# Tuning an antibody against an ABM domain protein

A glutamate on a target helix sits amid antibody side chains, with a lysine, an arginine and a serine all reaching toward it. It belongs to an ABM domain-containing protein from Pseudomonadota, and the binder is an antibody Fv. All structures and outcomes here are computed predictions, not assay results.

Target sequence: MPNDLVIIALVQAKPGHERALVQAQAKLVQVVREQPGCISYELHEAIDQPGRVVFFERWLDRTSWERHMRGGHMDAFRANAGPLIGAFELLQLRQVA

Starting design: VH: QVQLQESGPGLVKPSETLSLTCTVSGFSIRYYRVHWVRQAPGKGLEWLGVIISTRRVDYNTPFTSRLTISVDTSKNQFSLKLSSVTAADTAVYYCARSSPEGLGHWGQGTLVTVSS VL: EIVLTQSPDFQSVTPKEKVTITCRASQSVSNGMHWYQQKPDQSPKLLIKHTSELVSGIPSRFSGSGSGTDFTLTINSLEAEDAATYYCQQKDNDRRTFGQGTKLEIK

A model of the two together, with the target as the first chain:
């Protein structure tokens, strides 16, 4: 749908923390998929780069995604897994085709 | 207050289509995952499928060829159609809403009997 | 596809007893196990979420534990009102599967 919000988040784990971060991210996926307005929430791991992942998300609208980002589950994730993250980039996108 | 209620015919003939509607209140189905679950008399719970924020549907594998779940957002309702029914489809049908914690809100259920 | 097998199918129980119900998954369960209580002619009621987290309003005599493929529901001191059928349930992405159920009846 043209009004859906698409999110791509690119994450690189700090050296030595690759497995721990991906495990925490996989647990987060199960919670986020049930958040109001979450249409899909996928975690993808780079084939040749340990600890490099991409979240591919589709949300009903930006308000739903913003509420998710401010939610207690994200606070808990950042507290526990944030120190393991080496690099982070996030793109907010609209589907064109 | 979150409420879900099933409605539809209680009797369906073999080979025909079973059709049910779940009417919800206290939340907008646009934002939530809503499910159909059934229970044959004296048997356990069987998950049938989910509609995800009115965008995507996922069905239990044995039902992929016979089951359709659809939604009418303007009426805050979602529906189940199960084609080519047999006596094995006789069950109480529940609608439910999920959250990260699980299936926390259920309708009261409606019995559908498949009989000639 | 993950199959959940509960034990026992049926148990006759006495008030104040400790009752343990097991649920074994055919594959490791990463999202934890959820437990539901269903009394006759009622809809299922969520008791335990994510293996061991007690749902608000549920008596503390209920507890859950386990990991991987083996999970348990425990009723530490059974009360008469606990006579019901109990179901374990797991979530794999958006898909749910239930165990076959365990019926508890009061002796």
């Amino acid at each position: 749908m043209p009004n859906d919000l698409v999110i791509i988040a690119l994450v690189q784990a700090k050296p030595g923390h690759e497995r721990a971060l991906v495990q925490a991210q996989a647990k987060l996926v199960q919670v986020v998929r049930e958040q109001p307005g979450c249409i899909s929430y996928e975690l993808h791991e780079a084939i040749d780069q340990p600890g490099r992942v991409v979240f591919f998300e589709r949300w009903l609208d930006r308000t739903s995604w913003e509420r998710h980002m401010r939610g207690g589950h994200m606070d808990a994730f950042r507290a526990n897994a944030g120190p393991l993250i080496g690099a982070f980039e996030l793109l907010q996108l609209r589907q064109v085709a | 207050q979150v409420q879900l209620q099933e409605s539809g015919p209680g009797l369906v003939k073999p080979s025909e289509t079973l059709s049910l509607t779940c009417t919800v209140s206290g939340f907008s189905i646009r934002y939530y995952r809503v499910h159909w679950v059934r229970q044959a008399p004296g048997k356990g719970l069987e998950w049938l499928g989910v509609i995800i924020s009115t965008r995507r549907v996922d069905y239990n594998t044995p039902f992929t060829s016979r089951l359709t779940i659809s939604v009418d957002t303007s009426k805050n309702q979602f529906s189940l159609k199960l084609s080519s029914v047999t006596a094995a489809d006789t069950a109480v049908y529940y609608c439910a809403r999920s959250s990260p914690e699980g299936l926390g809100h259920w309708g009261q259920g409606t019995l559908v009997t498949v009989s000639s | 596809e993950i199959v959940l097998t509960q034990s026992p199918d049926f148990q006759s129980v006495t008030p104040k007893e400790k009752v343990t119900i097991t649920c074994r998954a055919s594959q490791s369960v990463s999202n934890g196990m959820h437990w539901y209580q269903q009394k006759p002619d009622q809809s299922p009621k969520l008791l335990i979420k994510h293996t061991s987290e007690l749902v608000s309003g549920i008596p503390s005599r209920f507890s859950g534990s386990g990991s991987g493929t083996d999970f348990t529901l425990t009723i530490n001191s059974l009360e008469a009102e606990d006579a019901a059928t109990y179901y374990c349930q797991q979530k794999d992405n958006d898909r749910r599967t239930f165990g076959q159920g365990t019926k508890l009846e009061i002796k």

The glutamate is target Glu34. Antibody residues carry the prefix HC (heavy chain) or LC (light chain), and unprefixed residues are the target's. Numbering is sequential along each chain.

## Candidate 1

HC Y31W, HC R33W and LC N93M come together. HC Tyr31 rests on target Leu60 and hydrogen-bonds to Asp61 and the Gly37 backbone. HC Arg33 bonds to the backbone of target Arg33 and Cys38, while LC Asn93 bonds to target Arg33.

This candidate is predicted to bind far more loosely than the start, which remains the working design. No reliable pose emerges. Tryptophan may be unable to reproduce the polar contacts, but the individual effects cannot be separated.

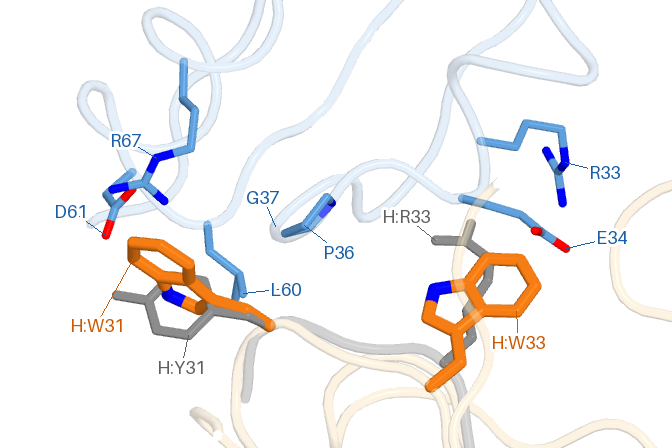
HC Y31W and R33W, with old side chains in gray, new ones in orange, and target residues including Arg33, Glu34 and Asp61 in blue. Only one of the repeated predictions is pictured each time, with dashes for its possible hydrogen bonds; a bond that most other predictions lack is treated as absent in the text.

## Candidate 2

HC Y31D, Y32R and S98N replace the rings lying on target Leu60 and Pro36 and the serine bonded to Glu34.

Against the target, this form is predicted to perform worse than the working design. HC Asp31 keeps the Gly37 backbone bond and forms a salt bridge with Arg67, while the other new residues retain their partners. However, HC Ile52 and HC Pro100 lose packing, so the new charge pairing may not repay a poorer fit.

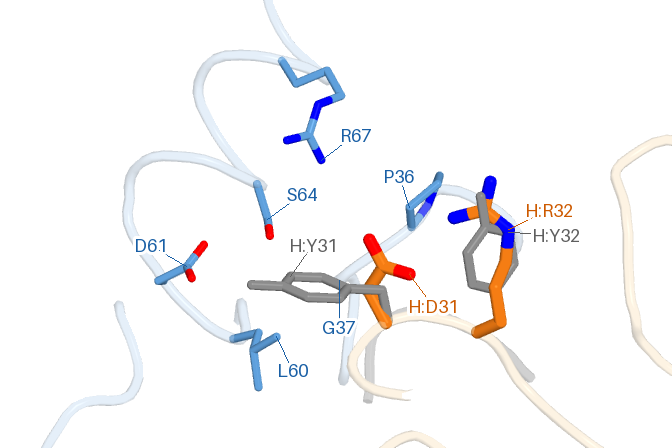
HC Y31D and Y32R near target Pro36, Gly37, Leu60 and Arg67.

## Candidate 3

HC R33M, R55N and S99I alter the backbone-binding arginine, another that pairs with target Asp4 and lies on Ile39, and a serine that grazes Glu34.

With these mutations, predicted binding ranks far below the working design. The antibody cannot be placed with confidence, plausibly because the shorter, neutral replacements cannot make the arginines' bonds.

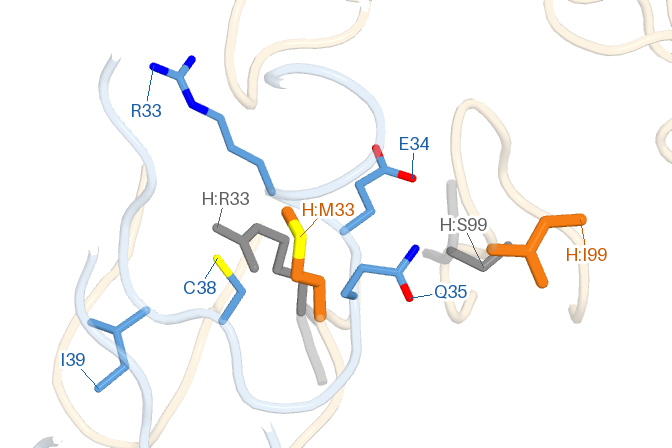
HC R33M and S99I near target Arg33, Glu34 and Cys38.

## Candidate 4

HC R55V changes the partner of target Asp4. HC P100I and LC R96Y change a proline resting on Glu34 and an arginine salt-bridged to it.

The model expects binding to fall steeply and finds no dependable pose. Removing positive charge opposite both acidic residues is a likely contributor.

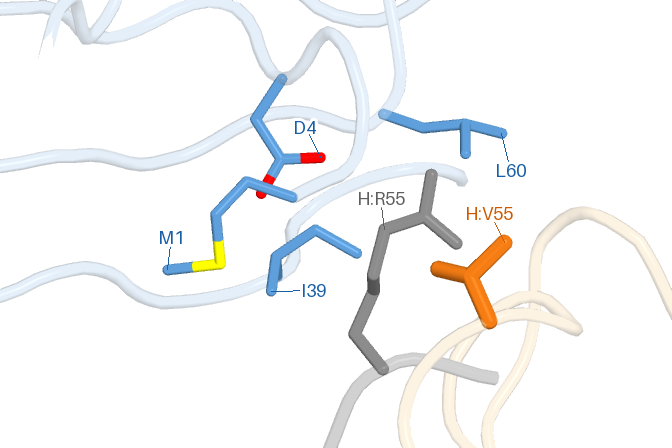
HC R55V near target Asp4, Ile39 and Leu60.

## Candidate 5

HC Y31I alone replaces the tyrosine that contacts target Gly37, Leu60 and Asp61.

Predicted binding is far looser than in the working design, with no convincing pose. Isoleucine is hydrophobic but lacks the flat ring and hydroxyl, suggesting that this spot rewards tyrosine's shape and polar reach.

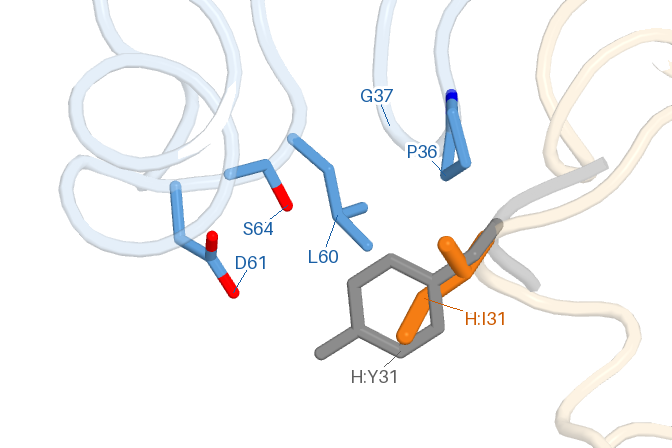
HC Y31I near target Gly37, Leu60 and Asp61.

## Candidate 6

LC N93Y replaces an asparagine that both touches and hydrogen-bonds to target Arg33.

This form is predicted to perform better and becomes the working design. LC Tyr93 gives up that bond but lies against target Arg33, where a broad aromatic face probably suits the flat, charged guanidinium group. Elsewhere, HC Arg30 gains a salt bridge to Asp61 and HC Tyr31 settles against Asp61 and Ser64, although HC Ile52 leaves Ile39 and LC Lys91 loses its Gln30 bond.

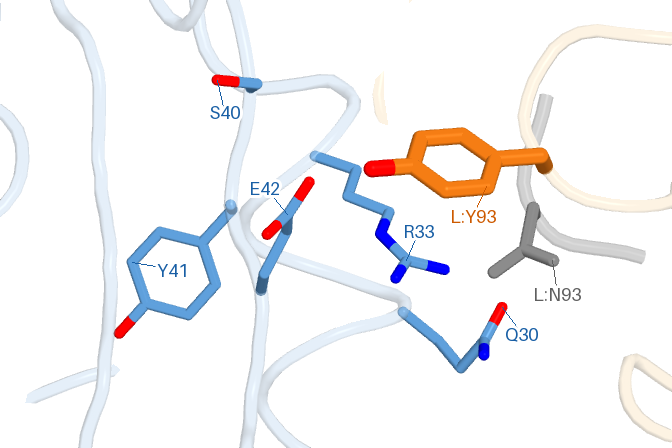
LC N93Y near target Arg33, Tyr41 and Glu42.

## Candidate 7

HC S53N and S99T change serines that skim the target's Gly37 to Ile39 stretch and Glu34, respectively. LC R96W replaces an arginine paired with Glu34.

With these mutations, the candidate likely ranks far below the working design in predicted binding. HC Asn53 bonds to the Cys38 backbone, but LC Trp96 and HC Thr99 hardly reach Glu34. The missing salt bridge is a plausible cause, though it is not tested alone.

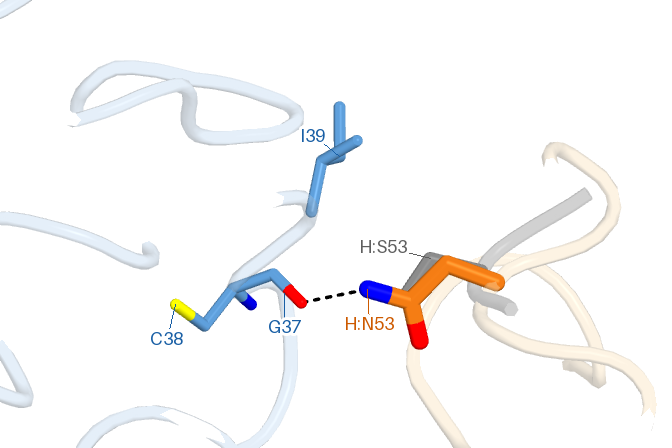
HC S53N near target Gly37, Cys38 and Ile39.

## Candidate 8

HC P100R replaces the proline nestled against target Glu34 and Gln35.

The model expects binding to drop sharply. The arginine only brushes Val31, Glu34 and Gln35, and forms no salt bridge. A nearby acid does not guarantee a charge pair, and proline's compact, rigid ring probably fits better.

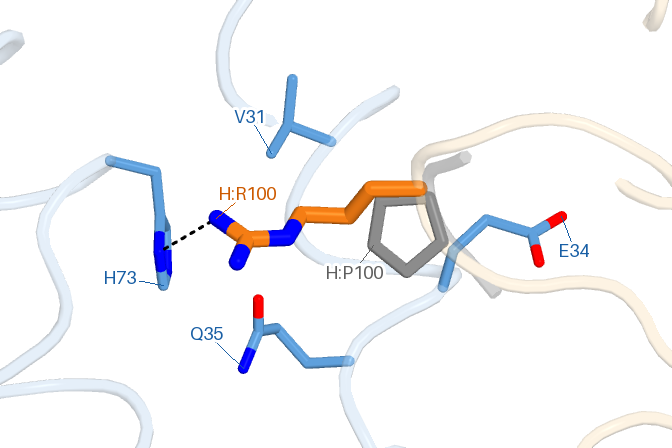
HC P100R near target Val31, Glu34 and Gln35.

## Candidate 9

HC R30N replaces an arginine that lies on target Leu60 and pairs with Asp61. HC S99T changes a serine at the fringe of Glu34, and LC S30N one with no lasting target contact.

Binding is predicted to be tighter, and all three mutations enter the working design. The new residues make little or no contact, but HC Pro100 now also packs against Val31. A shift in the loops may be responsible, since the direct contacts do not explain the gain.

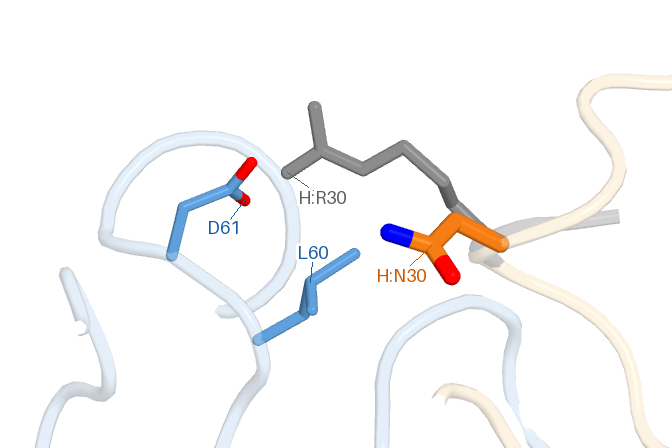
HC R30N near target Leu60 and Asp61.

## Candidate 10

HC R33N shortens the arginine now bonded to the backbone of target Arg33, Cys38 and Ile39. HC S53N and R56F change residues that respectively graze and rest on Ile39.

This form is predicted to perform far worse than the working design, and its placement is uncertain. HC Asn33 is probably too short to span that stretch of backbone, although the other mutations may contribute.

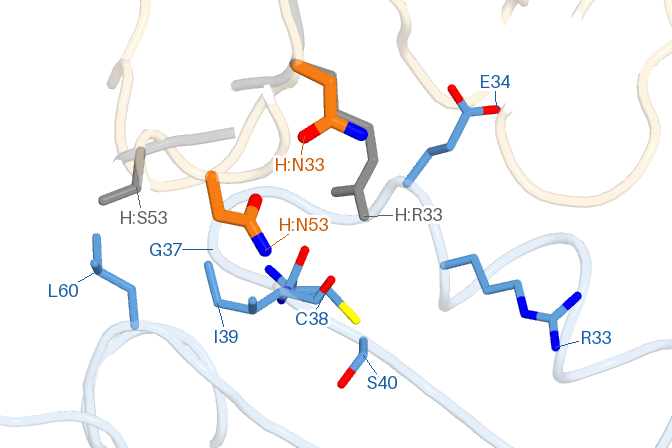
HC R33N and S53N, laid onto the earlier design's pose, near target Arg33, Cys38 and Ile39.

## Candidate 11

HC Y32K, HC R55Y and LC R96K replace the ring on target Pro36 and the arginines paired with Asp4 and Glu34.

With this set, computed binding ranks far below the working design, and no trustworthy pose appears. Keeping a positive charge at LC 96 does not rescue the combination, which may suffer from losing the Asp4 pairing or the ring.

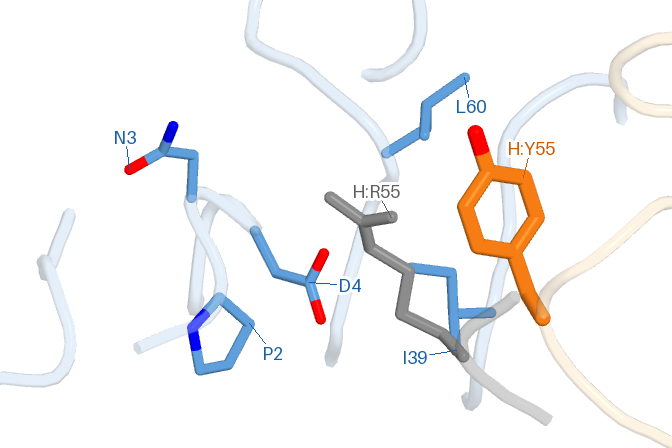
HC R55Y near target Asp4, Ile39 and Leu60.

## Candidate 12

HC Y31W enlarges the ring between target Pro36 and Asp61, and HC P100M replaces the proline on Val31, Glu34 and Gln35. LC Y93R replaces the tyrosine on target Arg33, which now also bonds to the Tyr41 backbone.

The model expects binding to fall a long way and offers no firm pose. Crowding by tryptophan and repulsion between LC Arg93 and target Arg33 are both possible.

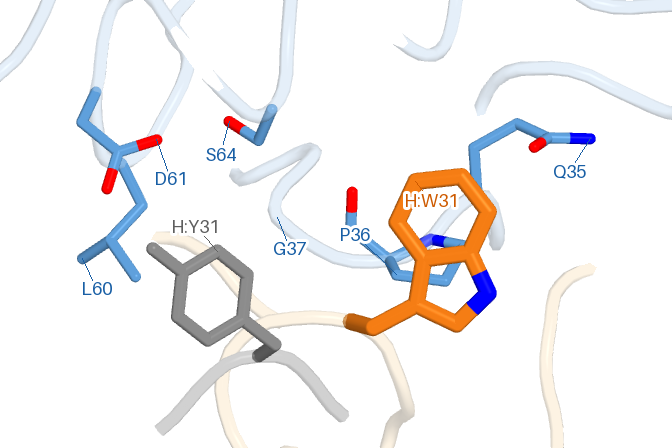
HC Y31W, laid onto the earlier design's pose, near target Pro36, Leu60 and Asp61.

## Candidate 13

HC V57T changes a residue without steady target contact. HC T99S and LC Y93N restore starting residues, the first beside target Glu34 and the second against Arg33 and Tyr41.

Predicted binding is far looser than in the working design. LC Asn93 bonds to target Arg33 again, but the ring packing and Tyr41 bond are gone. Together with candidate 6, this points to the lost tyrosine as a likely cause.

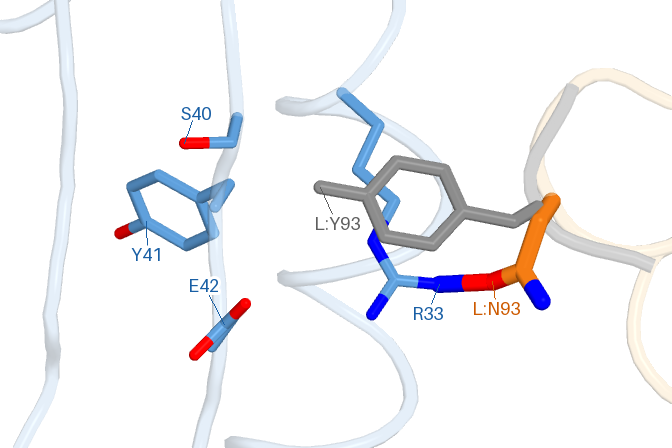
LC Y93N near target Arg33, Tyr41 and Glu42.

## Candidate 14

HC N30R restores arginine where asparagine just reaches target Leu60. HC V57T and G104Q change residues with no persistent target contact.

This form is predicted to perform better and becomes the working design. HC Arg30 pairs with Asp61, and LC Tyr93 adds packing and a hydrogen bond to Glu42. HC Thr57 and HC Gln104 stay off the target. The salt bridge may help, but candidate 9 improved while losing it, so it cannot simply take the credit.

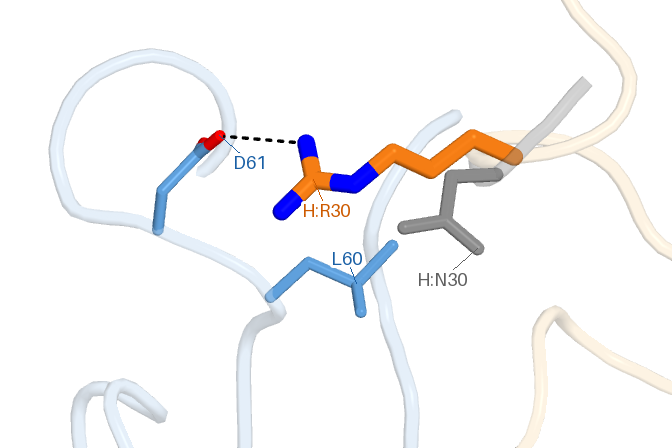
HC N30R near target Leu60 and Asp61.

## Candidate 15

HC P100H replaces the proline on the target's Glu34 helix. LC N31S and Y93S shrink the residues lying on Gln30 and on Arg33 and Glu42, respectively.

With these mutations, expected binding ranks far below the working design. HC His100 keeps Val31 and Glu34 but loses Gln35, and both serines make only glancing contact. HC Arg33 gains a Glu34 salt bridge while losing its Cys38 and Ile39 backbone bonds. Reduced packing and that rearrangement probably both contribute.

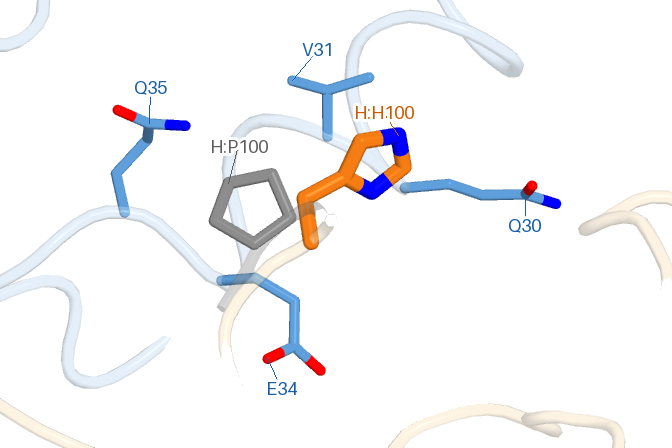
HC P100H near target Val31, Glu34 and Gln35.

## Candidate 16

HC S53N alone enlarges a serine that now rests against target Leu60.

The model expects binding to fall, so the working design stands. HC Asn53 lies on Ile39 instead, while HC Arg30 loses its Asp61 salt bridge and HC Tyr31 its Pro36 packing. The larger side chain seems to disturb its neighbors.

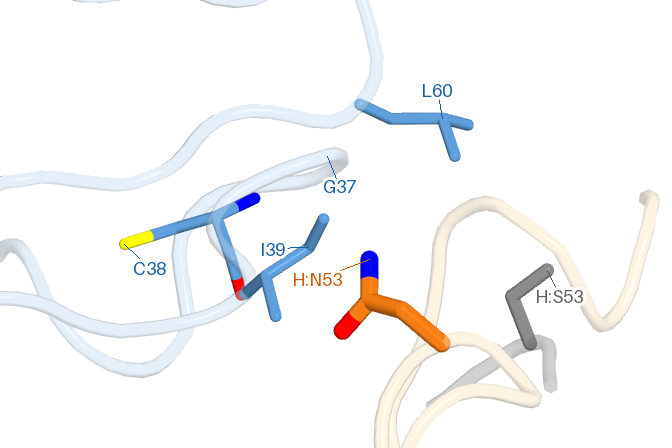
HC S53N near target Ile39 and Leu60.

## The resulting design

Candidate 14 is the best overall and is predicted to bind far better than the start. It carries HC V57T, S99T and G104Q with LC S30N and N93Y.

Final sequence: VH: QVQLQESGPGLVKPSETLSLTCTVSGFSIRYYRVHWVRQAPGKGLEWLGVIISTRRTDYNTPFTSRLTISVDTSKNQFSLKLSSVTAADTAVYYCARSTPEGLQHWGQGTLVTVSS VL: EIVLTQSPDFQSVTPKEKVTITCRASQSVNNGMHWYQQKPDQSPKLLIKHTSELVSGIPSRFSGSGSGTDFTLTINSLEAEDAATYYCQQKDYDRRTFGQGTKLEIK

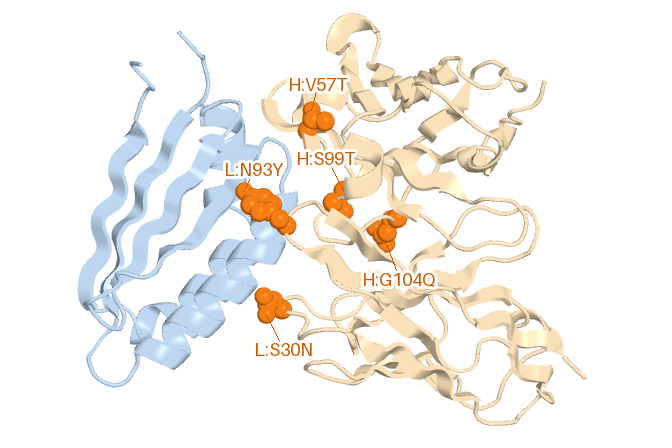
The final complex, with the target in pale blue, the binder in pale orange and side chains that differ from the start as orange spheres.

## What this target wants

The predictions favor tyrosine at LC 93, against target Arg33 and bonded to Tyr41 and Glu42, and tyrosine at HC 31, spanning Pro36, Leu60 and Asp61. They also favor compact residues, proline at HC 100 and serine at HC 53. Single mutations support each of these choices.

Grouped mutations suggest, less directly, keeping arginine at HC 33 for the target backbone, at HC 55 for Asp4 and at LC 96 for Glu34. LC Lys91 and HC Ser98 add to the modelled polar contacts with that glutamate, and HC Tyr32 covers Pro36.

The predictions argue against giving up the tyrosine rings, enlarging the compact residues, or replacing those arginines. A new salt bridge or hydrogen bond is worth little here if the surrounding fit is lost.